# Reading a nanobody interface with FlgN, swap by swap

Our target is the flagellar protein FlgN from an unclassified Devosia, possibly just one domain of it: MTSEQTELDTQFGFLITLMTELTALLDRENRALEAGLRTSLAFAAERTHERKAELSAELETWVSQVRSGQINLGLASPDVREQVTASSEALDAVVKENMERLKAGIETTRTRVEAIMSAIREQATSEGAYDATGRRARISDAPSSLLV

Our starting binder is a nanobody of 125 residues: QVQLQESGGGLVQPGSSLRLSCAASGFTFDDYFMHWVRQAPGKGPEWVSIIGESGDITNYATSVKGRFSISRDNPSKTLYLQMNSLRPEDSAVYYCARGESLNQPVSALMNSKYRGQGTQVTVSS

The site is mostly helical. Target F14, L18 and L55 offer hydrophobic surface, with T17 and the charged E21, R51 and E58 nearby. At the start, binder H35, W47, I50 and L102 gather around target F14, while binder F33 and I57 lie against T17 and E21.

Every structure and outcome here is a computed best guess, and none is measured. Numbering runs sequentially along each chain, with no antibody scheme. Each mutant is built on the best design so far, the incumbent, and compared with it.

## 1. L102P

The L102P swap is predicted to compromise affinity severely. In the binder's CDR3, L102 rests against target F14 and L18, and its backbone hydrogen-bonds to E58 and W62. With proline, no reliable binding arrangement emerges. Proline has less reach and no backbone NH, which may matter in these surroundings.

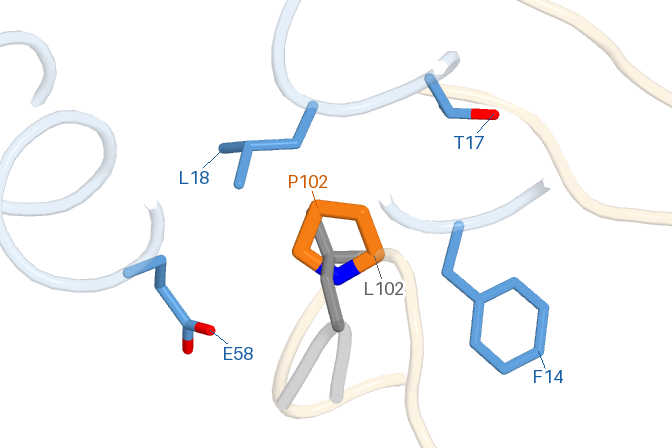
L102P is overlaid on the earlier pose near target F14, T17, L18 and E58, with the old side chain gray, the new one orange and target residues blue. Throughout, dashed lines are the polar contacts of just the one model drawn; only those that persist from model to model count as bonds in the text.

## 2. E53S+G99H+L102P

We examine binding for E53S+G99H+L102P, and the predicted result is a gain over the incumbent. In CDR2, E53 forms a salt bridge with target R51 but sits near the like charge of E21; serine hydrogen-bonds to both. In CDR3, G99 has no steady contact, whereas histidine meets target F14 and hydrogen-bonds to E58. P102 lies against target E58, T61 and W62, keeping the backbone bond to W62. Binder S54 also gains a hydrogen bond to E21, and binder N103 bonds to Q11 and Q65.

Notice that the proline that fails alone is acceptable in this company. We cannot divide the credit, and all three swaps carry forward.

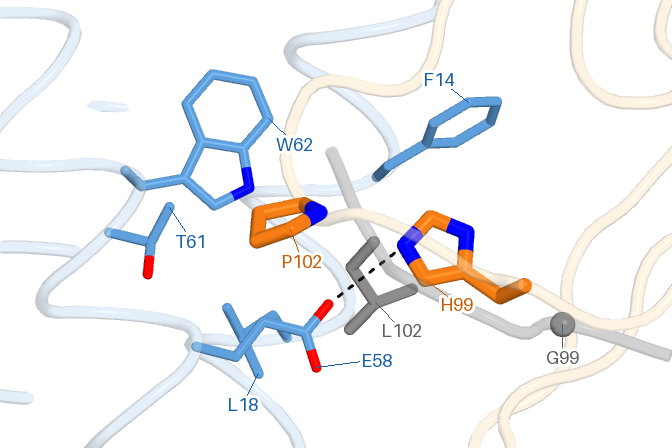
L102P and G99H are shown with target F14, L18, E58, T61 and W62.

## 3. S54H

Given S54H, we expect the mutant to fall far short of the incumbent in binding. S54 in CDR2 makes a backbone hydrogen bond to target E21, and the histidine mutant cannot be placed with confidence. Perhaps the ring is too bulky for this turn.

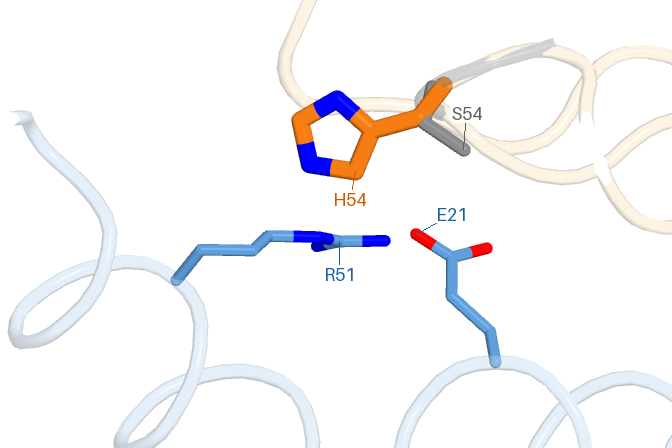
S54H is shown with target E21 and R51.

## 4. I57L

The model says I57L greatly weakens the interface. I57 in CDR2 sits against target T17, T20 and E21, and with leucine there is no convincing complex. The two side chains share size and greasiness, so we suspect shape: leucine branches farther from the backbone.

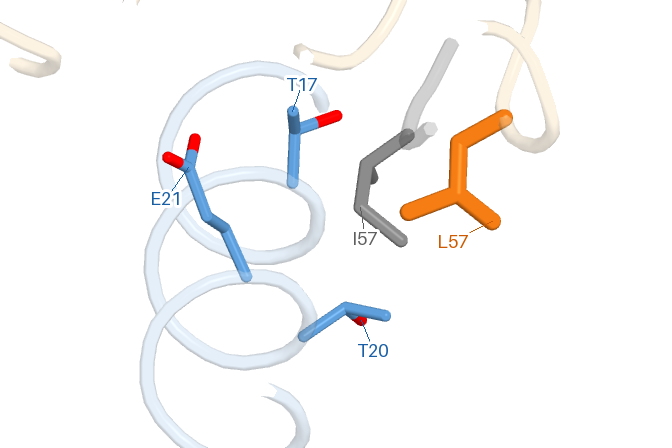
I57L is shown with target T17, T20 and E21.

## 5. D31E+H35V+I57Q

Together, D31E+H35V+I57Q are predicted to cut affinity sharply. In the incumbent's CDR1, D31 is near the like-charged target E54 and H35 touches F14, while I57 in CDR2 covers T17, T20 and E21. The mutant gives no trustworthy contacts to compare. It keeps the negative charge, shrinks a partner of F14 and makes position 57 polar, and any of its swaps could be responsible.

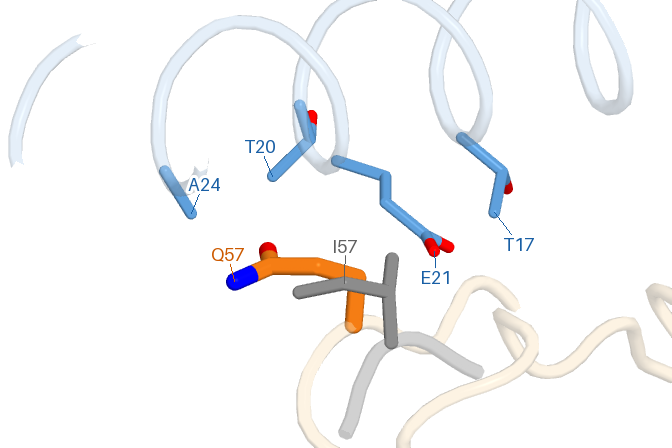
I57Q is shown with target T17, T20, E21 and A24.

## 6. S53G

For S53G, the computed result is a large loss of binding relative to the incumbent. Binder S53 hydrogen-bonds to target E21 and R51; with glycine, the nanobody's placement becomes uncertain. Losing the hydroxyl and loosening the CDR2 backbone are both plausible costs.

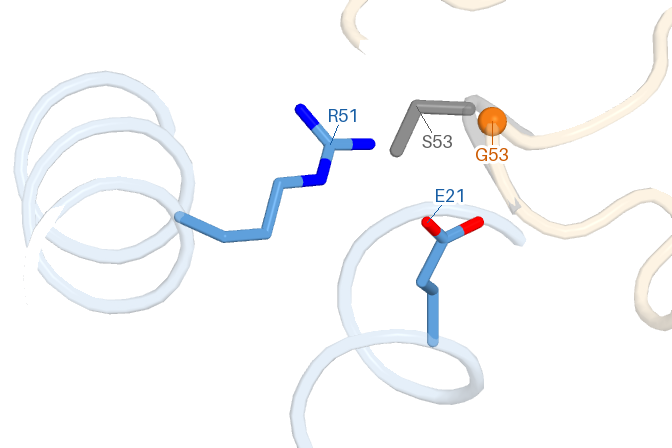
S53G is shown with target E21 and R51.

## 7. Q104I

With Q104I, the mutant is expected to surpass the incumbent in binding. This CDR3 position only grazes target Q11 and F14, both before and after, so the contacts do not explain the gain. A hydrophobic side chain may suit the neighborhood of F14, but that is a guess. I104 joins the incumbent.

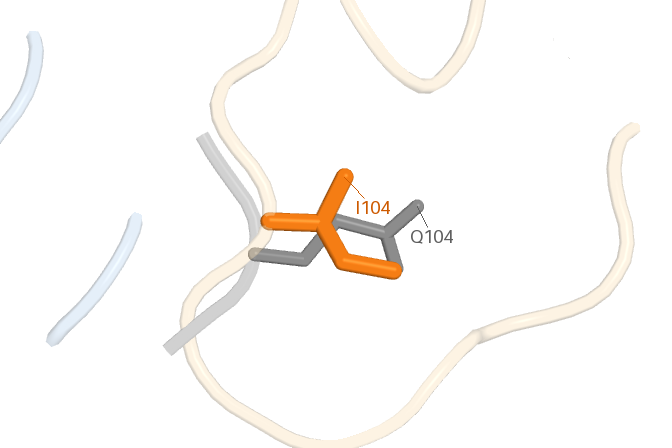
Q104I is shown with no target residue close enough to draw.

## 8. I50W

According to the model, I50W badly weakens the interface. I50 in CDR2 nestles against target F14 and T17, and the tryptophan mutant finds no dependable fit. The likely trouble is a large, rigid ring in a space that isoleucine already fills.

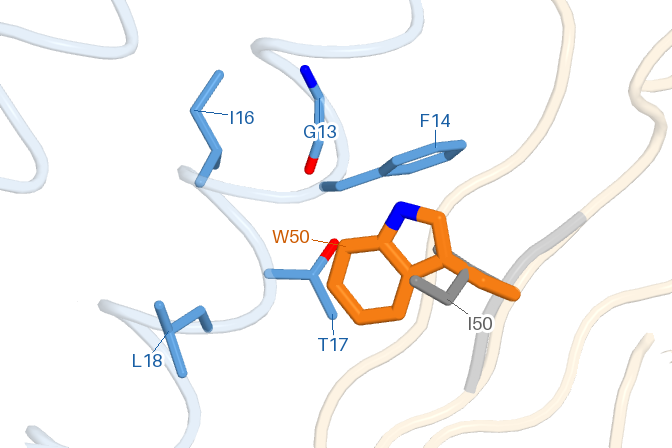
I50W is overlaid on the earlier pose near target G13, F14, I16, T17 and L18.

## 9. S54I

The S54I swap heavily compromises predicted affinity. Binder S54 now holds target E21 through backbone and side-chain hydrogen bonds, while isoleucine merely brushes E21 and R28. Binder D56 ends up near the like charge of E21, and over in CDR3, N103 loses target W62 and Q65. Taken with the histidine result, this suggests that position 54 needs a small, polar residue.

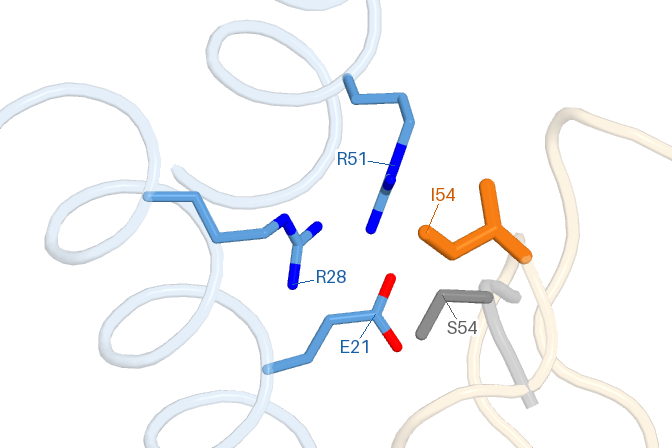
S54I is shown with target E21, R28 and R51.

## 10. G52E

When we examine G52E, predicted binding drops far below the incumbent's. G52 in CDR2 lies just within reach of target T17 and E21, and glutamate leaves us without a credible complex. It probably crowds that gap while bringing negative charge toward E21.

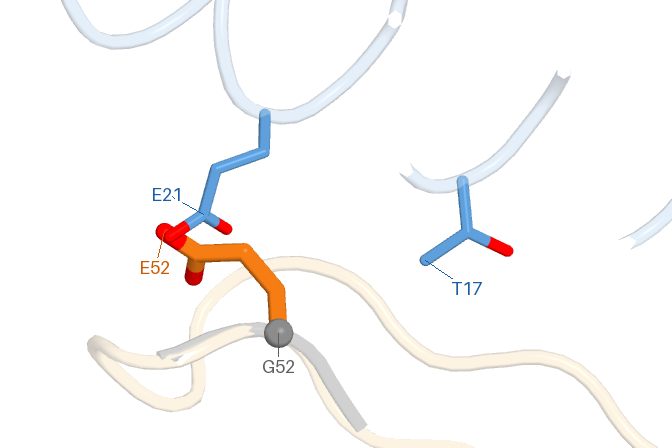
G52E is overlaid on the earlier pose near target T17 and E21.

## 11. H99V

Given H99V, the mutant is expected to trail the incumbent by a wide margin. Binder H99 leans on target F14 and hydrogen-bonds to E58; with valine, the binding geometry is unresolved. Valine offers neither a flat ring nor a polar group, and either could matter.

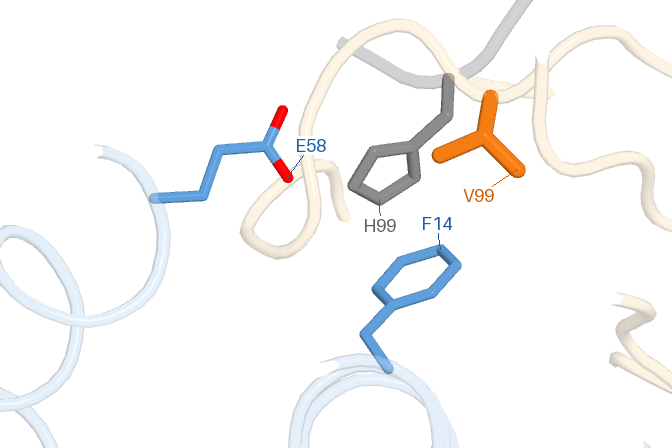
H99V is shown with target F14 and E58.

## 12. I57A

The model says I57A strengthens the interface. Alanine keeps isoleucine's contacts with target T17, T20 and E21 and adds a backbone hydrogen bond to E21. Nearby, binder D56 gains a salt bridge to target R28, and binder N59 bonds to the backbone of G13. We can infer that a smaller side chain lets CDR2 settle against the helix, which leucine would not allow. A57 carries forward.

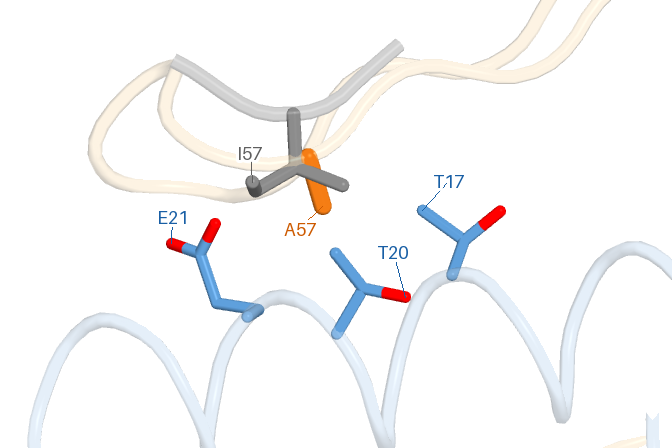
I57A is shown with target T17, T20 and E21.

## 13. H99M

The H99M swap is predicted to reduce affinity greatly. In this incumbent, H99 touches target F14 without a steady bond to E58. Methionine makes no lasting contact, binder P102 loses target T61, and binder I104 loses the packing it now has against F14. With valine also failing, hydrophobicity alone seems insufficient, and the ring may help organize CDR3.

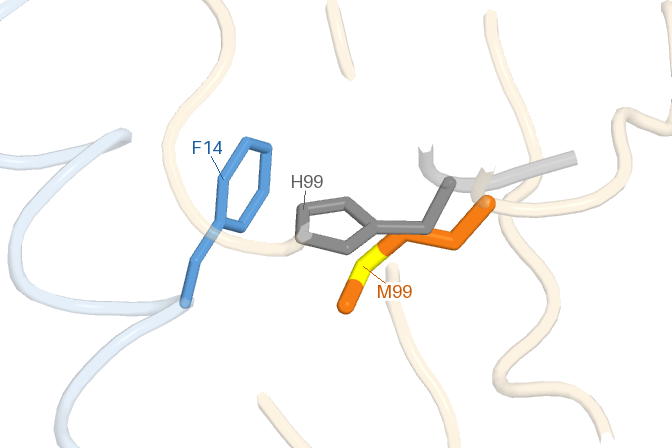
H99M is shown with target F14.

## 14. G55R

For G55R, the predicted result is a loss of binding relative to the incumbent. G55 in CDR2 skims target E21, and arginine finds no steady partner, despite the opposite charge. The salt bridge from binder D56 to R28 disappears, as does the backbone bond from binder N103 to Q11. Glycine may permit a loop shape that arginine disturbs.

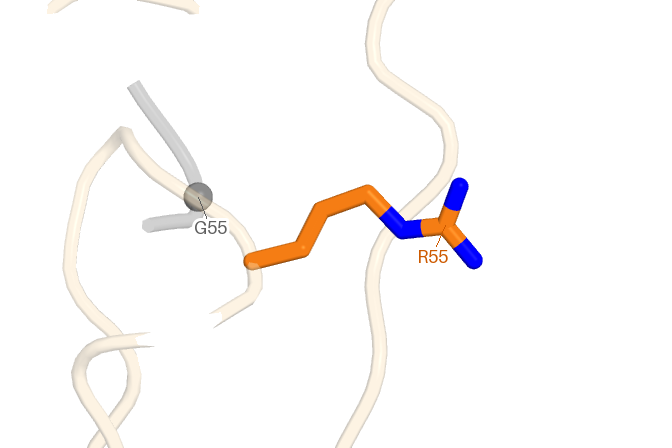
G55R is shown with no target residue near enough to draw.

## 15. A57D

With A57D, we expect binding to fall far short of the incumbent's. Binder A57 fits against target T17, T20 and E21, with a backbone bond to E21, while the aspartate mutant has no well-defined placement. Pressing a carboxylate against E21 would plausibly cost both repulsion and lost hydration.

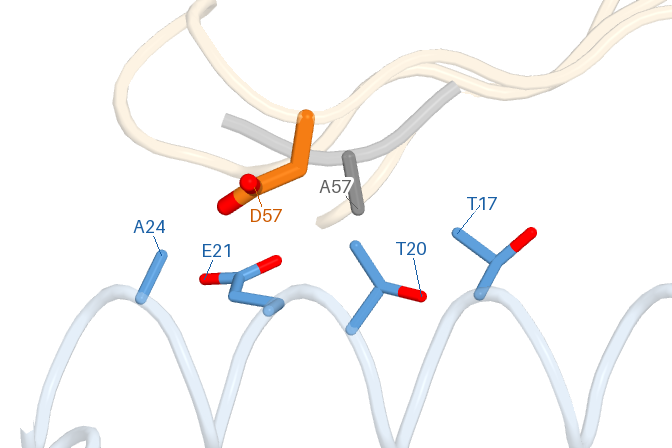
A57D is shown with target T17, T20, E21 and A24.

## 16. D56Q

The model says D56Q leaves the interface about as strong as before. D56 in CDR2 touches target A24 and forms a salt bridge with R28, but sits near E21. Glutamine keeps A24, hydrogen-bonds to R28 and removes the like charge, while binder H99 regains its bond to E58. These changes may roughly cancel, and the incumbent keeps D56.

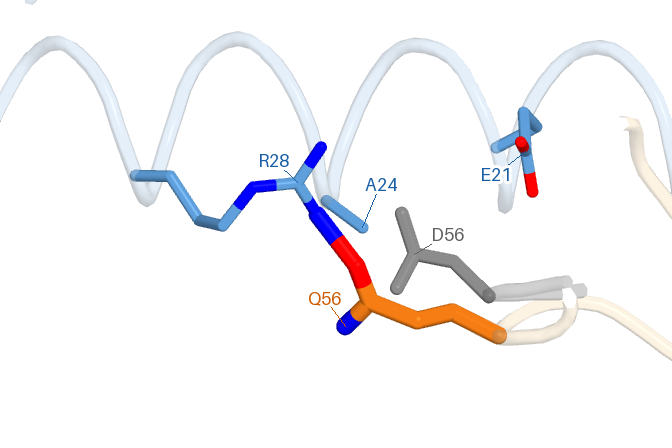
D56Q is shown with target E21, A24 and R28.

## What this target wants

Our best design is mutant 12, which carries E53S+I57A+G99H+L102P+Q104I. It is predicted to bind far better than the start, with a confidently modelled interface.

Here is its sequence: QVQLQESGGGLVQPGSSLRLSCAASGFTFDDYFMHWVRQAPGKGPEWVSIIGSSGDATNYATSVKGRFSISRDNPSKTLYLQMNSLRPEDSAVYYCARHESPNIPVSALMNSKYRGQGTQVTVSS

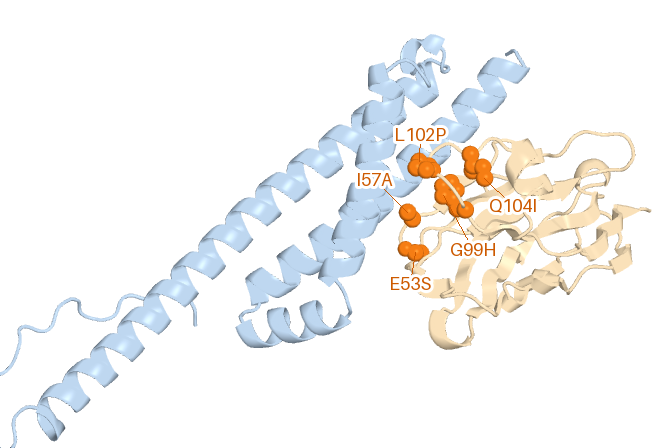
The whole final complex is shown with the target pale blue, the binder pale orange and the side chains that differ from the start as orange spheres.

The predictions favor a close-fitting collar around target F14, built from binder H35, W47, I50, H99 and I104, with binder F33 covering T17, L18, E21 and L55. Isoleucine is preferred to tryptophan at 50 and to glutamine at 104, and histidine to valine or methionine at 99. Binder P102 and N103 engage target W62, although proline is favored only in the company of S53 and H99. Binder V106 and D31 reach target E7 and R47, respectively.

Around target E21, the predictions favor a compact CDR2: glycines at 52 and 55, hydrogen-bonding serines at 53 and 54, and alanine at 57. Position 56 can meet target R28 with either aspartate or glutamine. What they warn against is extra bulk at those small positions, loss of the serine hydroxyls, and new negative charge facing E21.